# Side-chain preferences of a minibinder against ribosomal protein bL27

A tyrosine on a β-strand, with a methionine and several arginines nearby, marked the site studied on bL27, a protein of the bacterial large ribosomal subunit. Every structure and binding outcome described here was computed rather than measured.

Target sequence: MSHTKAGGSTRNGRDSAGKRLGVKSYGGEVIRTGGIIVRQRGSRIEAGEGVAMGVDQTLYAMRDGVVAFTTRQVQKFTGTKVRRTFAMVVDPK

Starting 91-residue minibinder: SIKEEFKKAFDEIIKKYGEKDLEIVVMVIAALRELEAGDEERYNRVKNKSPKVKKILEKLEKKFSKKELKEMVDVFAELFNEYRDEKKKNQ

Structure prediction before any mutation:
């Protein structure tokens, strides 16, 4: 009668402290101008189109729309390509 | 009307900051959204991140009640969207 699996280490469906402190908007969510998209300490996520970065690297919506995250390669001065993630605000579908 | 007073205040802000300091205008709107959400601690954190943002918000606080500041945010956001769209056409 044993149905127990070894993968039951997480009992809560959420990490309430982490979600409330970090992420304000996920990809696909509607946002308005001035809404916070990402709170971060560094610029791990960069400001893409429709997004502004504040002095504390918080990303703010610069337009109404839908939050999207995209990753693309950008070329460094040395010619090396790195992958960078951008937060964007785009038109709703 | 109160909406005309909001527009006048926005026009003064955008005249001063709209050409080179658009992020300051966005941060003002972001602070007002925190206040609208009832998070006065976060409002003050955004307000105090920049002397320019603080100066703007202090002027608004002198002219408008807290209730009016909460109502102002959507008007400012719409006017900002219009300004941004007009700026793109002229570039």
């Amino acid at each position: 009668m044993s149905h127990t699996k070894a993968g039951g280490s997480t009992r809560n469906g959420r990490d309430s402290a982490g979600k409330r402190l970090g992420v304000k908007s996920y990809g696909g969510e509607v946002i308005r101008t001035g809404g916070i998209i990402v709170r971060q300490r560094g610029s791990r996520i960069e400001a893409g189109e429709g997004v502004a970065m504040g002095v504390d690297q918080t990303l703010y919506a610069m337009r109404d729309g839908v939050v999207a995250f995209t990753t693309r390669q950008v070329q460094k001065f040395t010619g090396t390509k790195v992958r960078r993630t951008f937060a964007m605000v785009v038109d709703p579908k | 009307s109160i909406k005309e007073e909001f527009k006048k205040a926005f026009d003064e802000i955008i005249k001063k900051y709209g050409e080179k300091d658009l992020e300051i205008v966005v941060m003002v709107i972001a602070a007002l959204r925190e206040l609208e959400a009832g998070d006065e601690e976060r409002y003050n954190r955004v307000k105090n991140k920049s002397p320019k943002v603080k100066k703007i918000l202090e002027k608004l606080e002198k002219k408008f009640s807290k209730k009016e500041l909460k109502e102002m945010v959507d008007v400012f956001a719409e006017l900002f969207n219009e300004y941004r769209d007009e700026k793109k056409k002229n570039q």

In the starting model, binder helix 2 laid Leu22, Val26, Met27, Ile29 and Ala30 across a patch formed by target Thr33, Gly34, Tyr60 and Met62. Helix 3 faced target Arg39 and Asp56, while helix 5 met the target loops bearing Arg32 and Asp64. Each mutant was compared with its parent, the best design at that point.

## 1. R33K

R33K, in binder helix 2, was predicted to be deleterious. Arg33 had rested against target Arg32 and Gly34 and hydrogen-bonded to the Thr33 backbone. The mutant could not be placed reliably, but lysine presumably lacked the reach and bonding geometry of the guanidinium group.

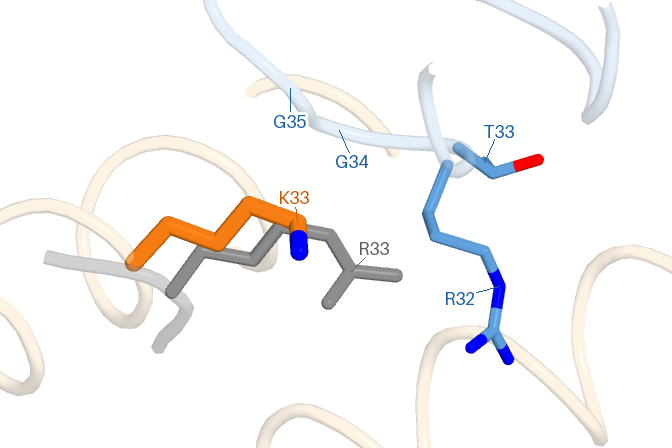
Binder mutation R33K beside target Arg32, Thr33 and Gly34, with the old side chain gray, the new one orange and target residues blue. Each close-up shows one of several predicted models, with close polar atoms joined by dashes; only those that persist from model to model count as bonds in the text.

## 2. D74W and F80M

Predicted affinity decreased sharply with D74W and F80M in helix 5. Binder Asp74 had formed a salt bridge with target Arg32, and Phe80 had covered target Thr33 and Met62. The mutant's binding mode was uncertain, and losing either the charge or the ring could have been responsible.

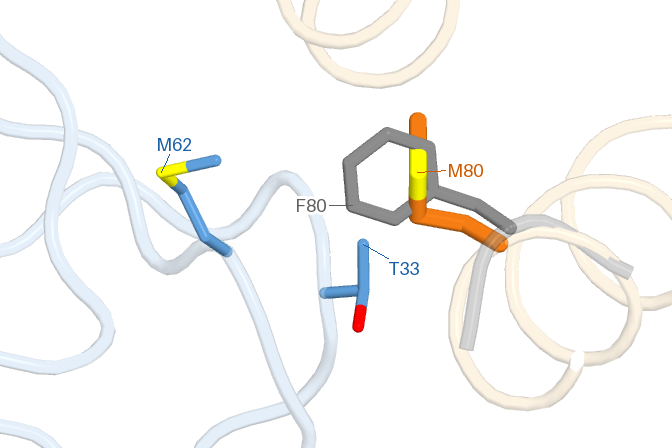
F80M near target Thr33 and Met62, with the mutant superimposed on the parent's pose.

## 3. R42E

The charge reversal R42E, in helix 3, was predicted to be strongly beneficial. Binder Arg42 had pressed against the like-charged target Arg39, whereas glutamate kept that packing and formed salt bridges with both Arg39 and Arg20. Binder Glu41 also paired with target Arg20, although binder Lys49 lost its bridge to target Asp56. Turning repulsion into attraction probably explained the gain, and this mutant became the parent.

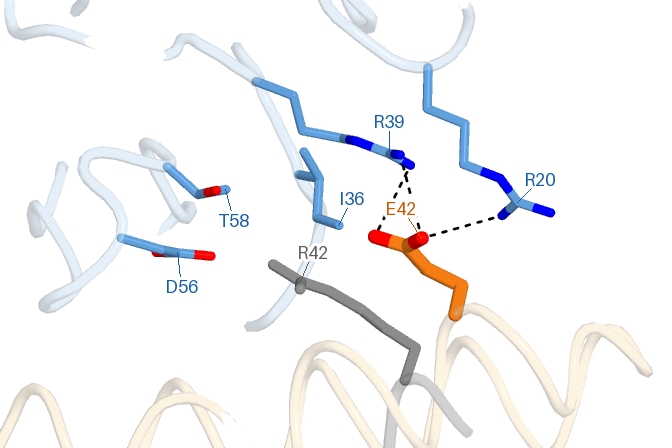
R42E among target Arg20, Ile36, Arg39 and Asp56.

## 4. D39W

D39W, in a binder loop, greatly decreased predicted affinity. The parent's Asp39 had paired with target Arg20, and no dependable complex emerged for the mutant. A bulky, neutral indole was probably a poor substitute for a carboxylate beside this basic patch.

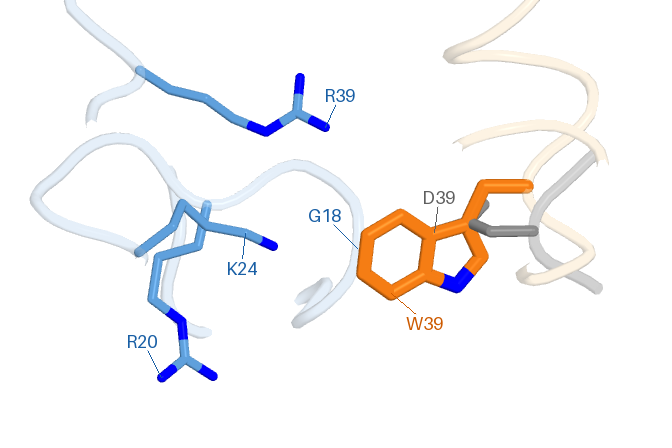
D39W with target Arg20, Lys24 and Arg39.

## 5. E42K

Returning a positive charge to helix 3 through E42K was predicted to be strongly deleterious. Binder Glu42 had bridged target Arg20 and Arg39, but lysine found no lasting partner, and binder Glu41 lost Arg20 as well. With both arginine and lysine faring poorly, position 42 appeared to need negative charge.

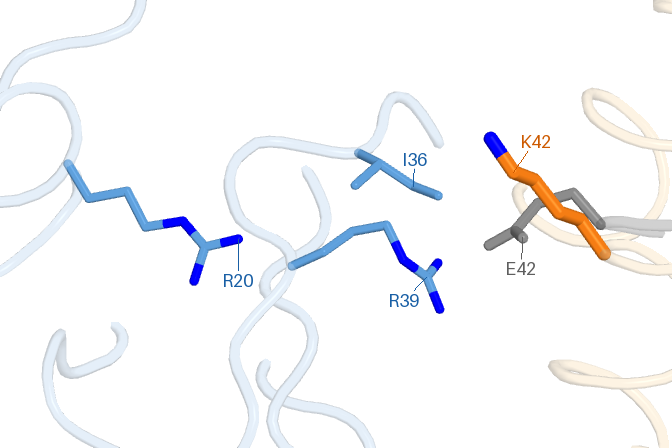
E42K opposite target Arg20, Ile36 and Arg39.

## 6. V26L and E34F

Together, V26L and E34F in helix 2 caused a large decrease in predicted affinity. Binder Val26 had contacted target Tyr60 and Met62, while leucine retained only Met62. Binder Phe34 settled against target Ile36, which glutamate had only grazed, but binder Arg33 lost its packing against target Gly34. The added bulk may have unseated the helix, though neither mutation was tested alone.

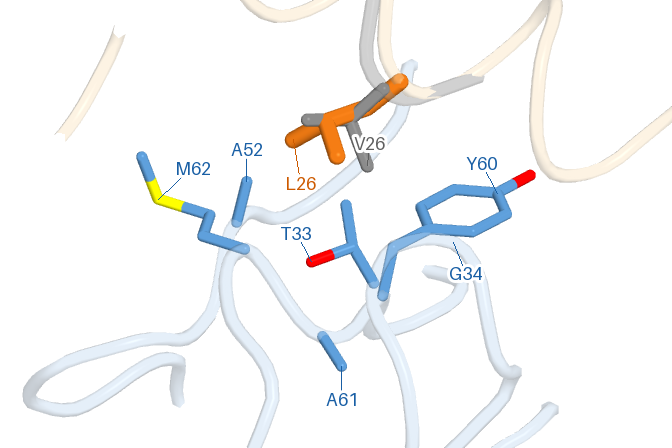
V26L beside target Tyr60 and Met62.

## 7. R84Q

R84Q, in helix 5, was predicted to be neutral, and the parent was retained. Binder Arg84 had donated a hydrogen bond to the backbone of target Met62, a residue that glutamine merely brushed. That bond therefore seemed to offer little net benefit.

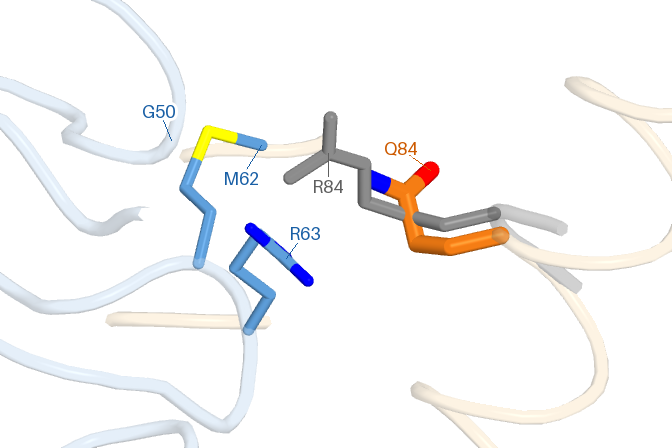
R84Q near target Gly50, Met62 and Arg63.

## 8. D39G

Predicted affinity decreased with the loop mutation D39G. Glycine made no persistent contact, and target Arg20 lost its salt bridges to both binder Asp39 and Glu41. Since a very small and a very large replacement were each unfavorable, the missing carboxylate was the likeliest common cause.

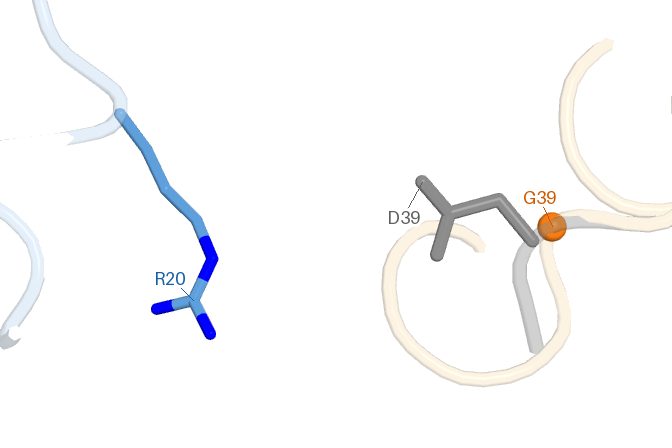
D39G and target Arg20.

## 9. E82K and R84M

The helix 5 pair E82K and R84M was predicted to be beneficial, and both were carried forward. Binder position 82 had no stable target contact before or after, while Met84 exchanged arginine's backbone hydrogen bond for a glancing contact with target Met62. These contacts did not explain the gain, which could not be assigned to either mutation.

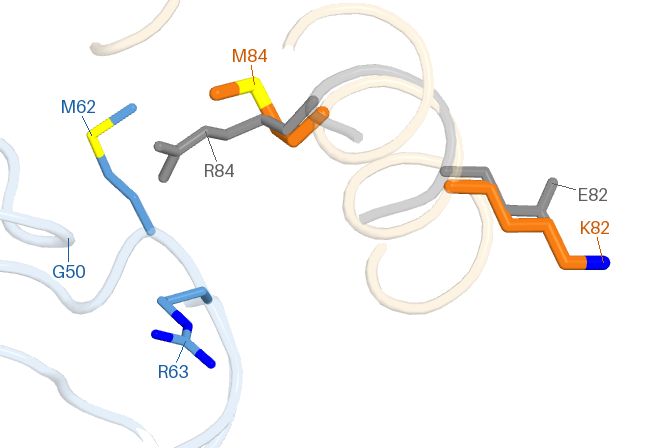
R84M and E82K, with target Gly50, Met62 and Arg63.

## 10. M84Y

M84Y decreased predicted affinity relative to the new parent. Tyrosine engaged the target more than methionine had, hydrogen-bonding to the Gly50 backbone and lying against Gly50, Met62 and Arg63. Binder Lys88 also paired with target Glu49. However, binder Glu41 and Glu42 lost their bridges to target Arg20, as did binder Arg45 to target Asp56, suggesting that helix 5 gained contact at the expense of helix 3.

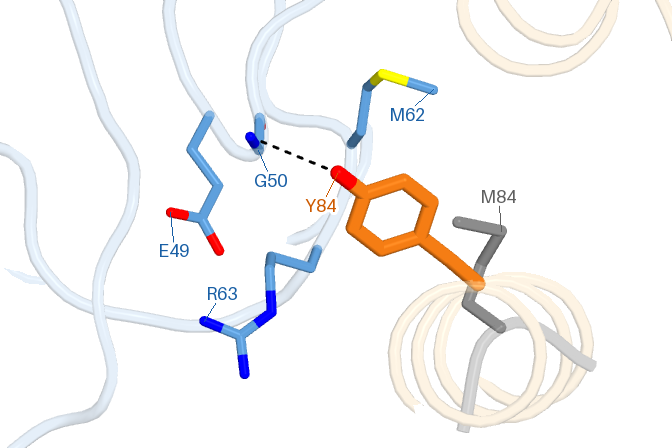
M84Y among target Glu49, Gly50, Met62 and Arg63.

## 11. M84L

A branched side chain at the same position, M84L, was predicted to be deleterious. Leucine sat more firmly on target Met62, while binder Val26 reached target Ala52 and binder Glu36 paired with target Arg32. Meanwhile, binder Asp39 and Asn81 lost their links to target Arg20 and Asp64, respectively. As with tyrosine, closer packing here may have compromised polar contacts elsewhere.

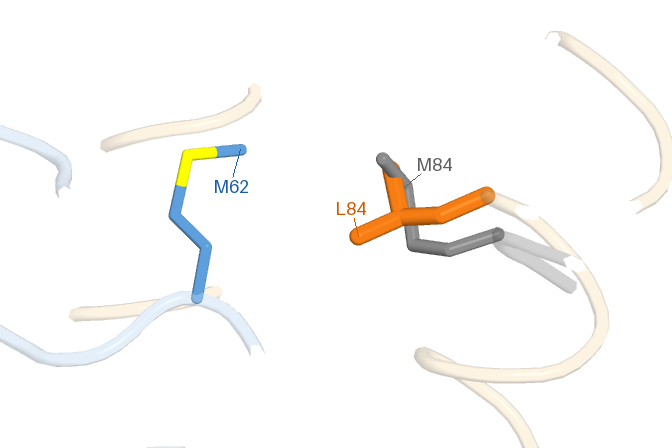
M84L next to target Met62.

## 12. N81R

With N81R in helix 5, predicted affinity decreased. Binder Asn81 had hydrogen-bonded to target Thr33 and Asp64, and arginine held neither. Binder Val26, Glu36 and Met84 gained contacts, but Leu22 slipped from target Met62 and Phe80 from target Thr33. A short amide apparently fitted better than a long cation, even beside an aspartate.

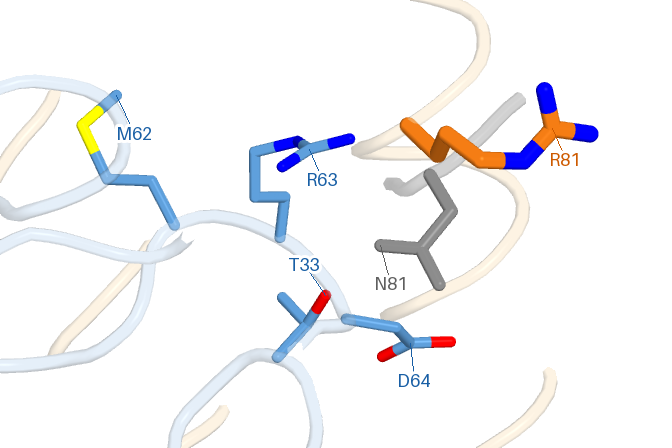
N81R with target Thr33, Met62 and Asp64.

## 13. I29K

I29K, in helix 2, was predicted to be highly deleterious. Binder Ile29 had lain against target Thr33 and Gly34, and the mutant had no well-defined position on the target. Placing a charge in this closely packed region probably carried a cost for stripping away its water.

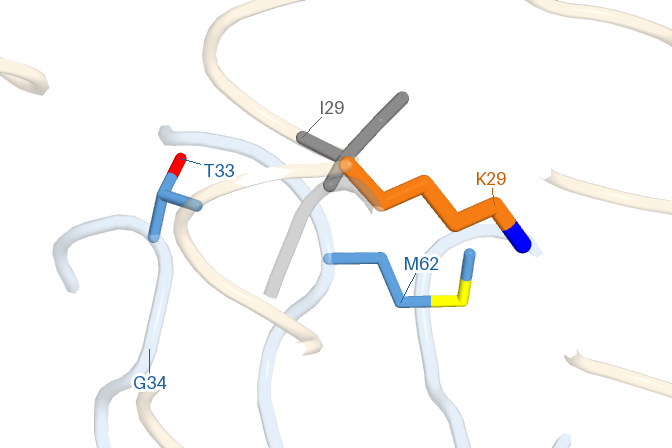
I29K near target Thr33, Gly34 and Met62.

## 14. R33E

Reversing a helix 2 charge with R33E decreased predicted affinity steeply. Glutamate might have attracted target Arg32, yet no trustworthy arrangement was obtained. Considered with R33K, this suggested that binder Arg33 mattered for its hydrogen bond to the target Thr33 backbone and its fit against Gly34, despite the nearby like charge.

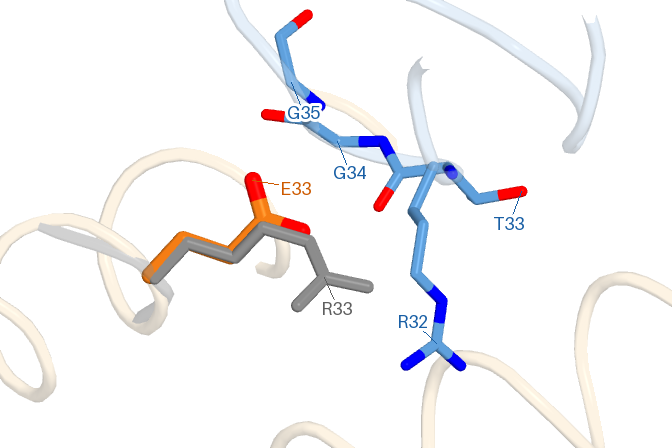
R33E beside target Arg32, Thr33 and Gly34, with the mutant overlaid on the parent's pose.

## 15. E42K and R45K

Combining E42K and R45K in helix 3 was predicted to be deleterious. Binder position 42 lost its bridges to target Arg20 and Arg39. Binder Lys45 remained near the charge of target Arg39 without arginine's packing there or its bridge to target Asp56. Binder Asp39 and Glu41 also released target Arg20, and a new pairing of binder Lys88 with target Glu49 apparently could not compensate.

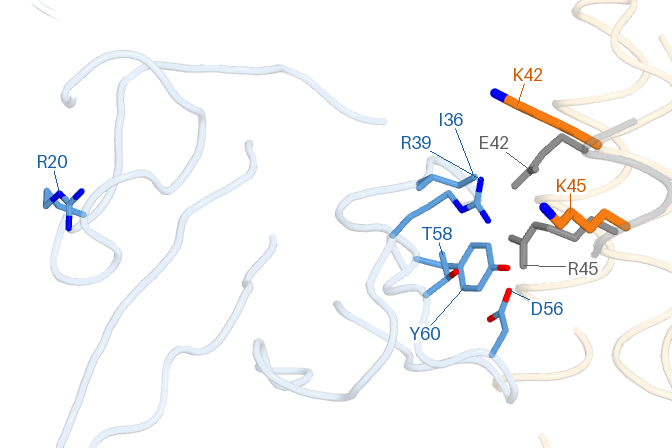
E42K and R45K facing target Arg20, Arg39 and Asp56.

## 16. E41K and R45K

Predicted affinity was essentially unchanged by E41K with R45K, and the pair was not kept. Neither lysine engaged the target steadily, so binder Glu41's bridge to target Arg20 and binder Arg45's to target Asp56 disappeared, as did that of binder Asp39 to Arg20. New bridges from binder Glu34 to target Arg39 and binder Lys49 to target Asp56 may have offset these losses.

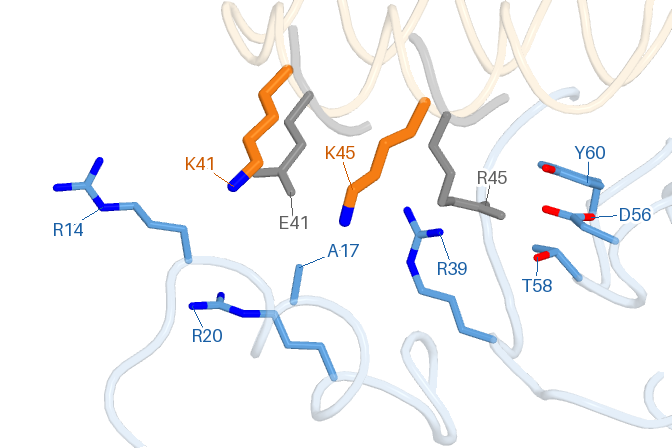
E41K and R45K with target Arg20, Arg39 and Asp56.

## 17. V46I

V46I, in helix 3, increased predicted affinity and was carried forward. Binder Val46 had lightly touched target Tyr60, and isoleucine kept that contact while just reaching target Ile36. The extra carbon may have filled a small hydrophobic gap, although such light contacts offered only a partial explanation.

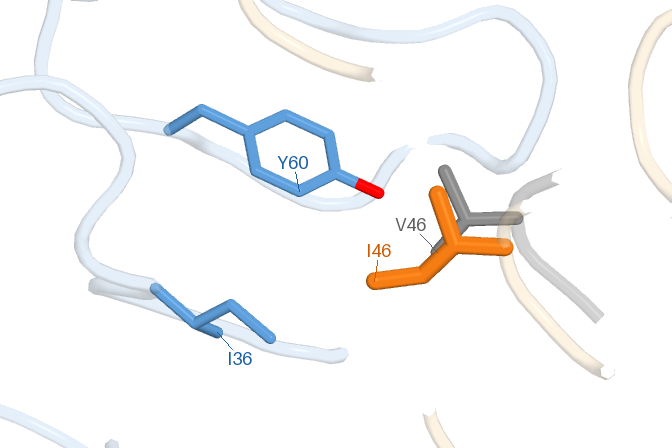
V46I beside target Ile36 and Tyr60.

## 18. R45K

On its own, R45K was predicted to be deleterious. In this parent, binder Arg45 lay against target Arg39, bridged to Asp56 and hydrogen-bonded to Thr58. Lysine kept none of these interactions and sat near the positive target Arg20. The guanidinium group thus seemed useful, though the neutral result with E41K suggested that its value depended on the surrounding residues.

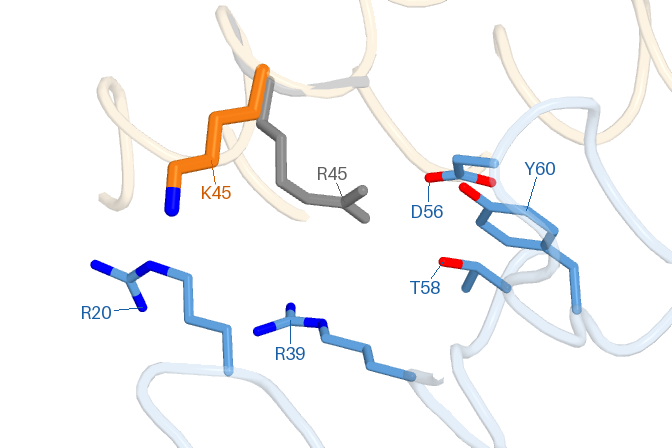
R45K among target Arg20, Arg39, Asp56 and Thr58.

## 19. A30T and N81K

A30T in helix 2 and N81K in helix 5 were jointly predicted to be strongly deleterious. Binder Thr30 kept alanine's contacts with target Gly34 and Tyr60, adding Ile36 and a hydrogen bond to the Gly34 backbone. Binder Lys81 lost asparagine's bonds to target Thr33 and Asp64. Elsewhere on the binder, Met27 left target Gly54, Glu42 and Arg45 stopped packing against target Arg39, and Arg45 approached target Arg20. Crowding at position 30, loss of the amide, or both could have been responsible.

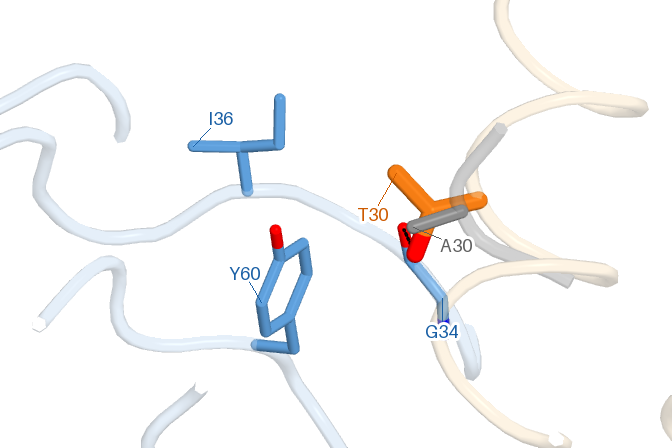
A30T with target Gly34, Ile36 and Tyr60.

## What the predictions favored

The best design was mutant 17, which carried R42E, V46I, E82K and R84M. Its interface was modelled with confidence, and its predicted affinity was far above that of the starting design.

Final sequence: SIKEEFKKAFDEIIKKYGEKDLEIVVMVIAALRELEAGDEEEYNRIKNKSPKVKKILEKLEKKFSKKELKEMVDVFAELFNKYMDEKKKNQ

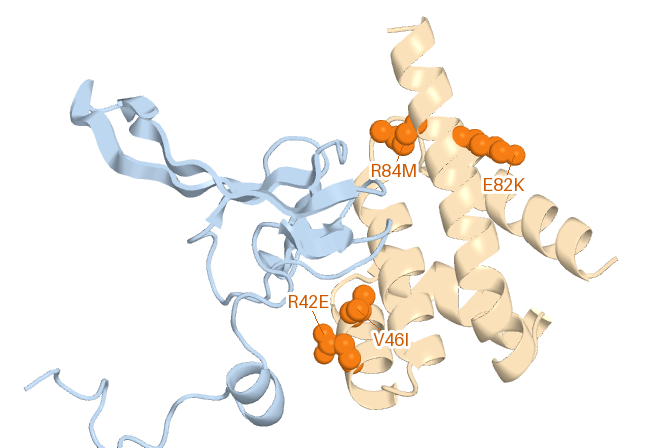
The final complex, with the target pale blue, the binder pale orange and side chains that differ from the start as orange spheres.

The predictions favored a nonpolar binder face of Leu22, Val26, Met27, Ile29, Ala30 and Phe80 over target Thr33, Gly34, Tyr60 and Met62, with isoleucine preferred to valine at binder position 46. Specific polar groups accompanied this face: binder Arg33 bonded to the target Thr33 backbone, and binder Asn81 to target Thr33 and Asp64.

Opposite target Arg20 and Arg39, the predictions favored acidic binder residues, above all Glu42 and also Asp39, while Glu41 appeared more replaceable. Arginine was preferred at binder position 45, where it reached target Asp56 and Thr58. At binder position 84, a lightly contacting methionine did better than leucine or tyrosine.

The changes to avoid in the binder were positive charge at positions 29 and 42, removal of the Asp39 carboxylate, and replacement of Arg33 or Asn81 on grounds of charge alone. Added local packing brought no predicted benefit when established contacts elsewhere were lost.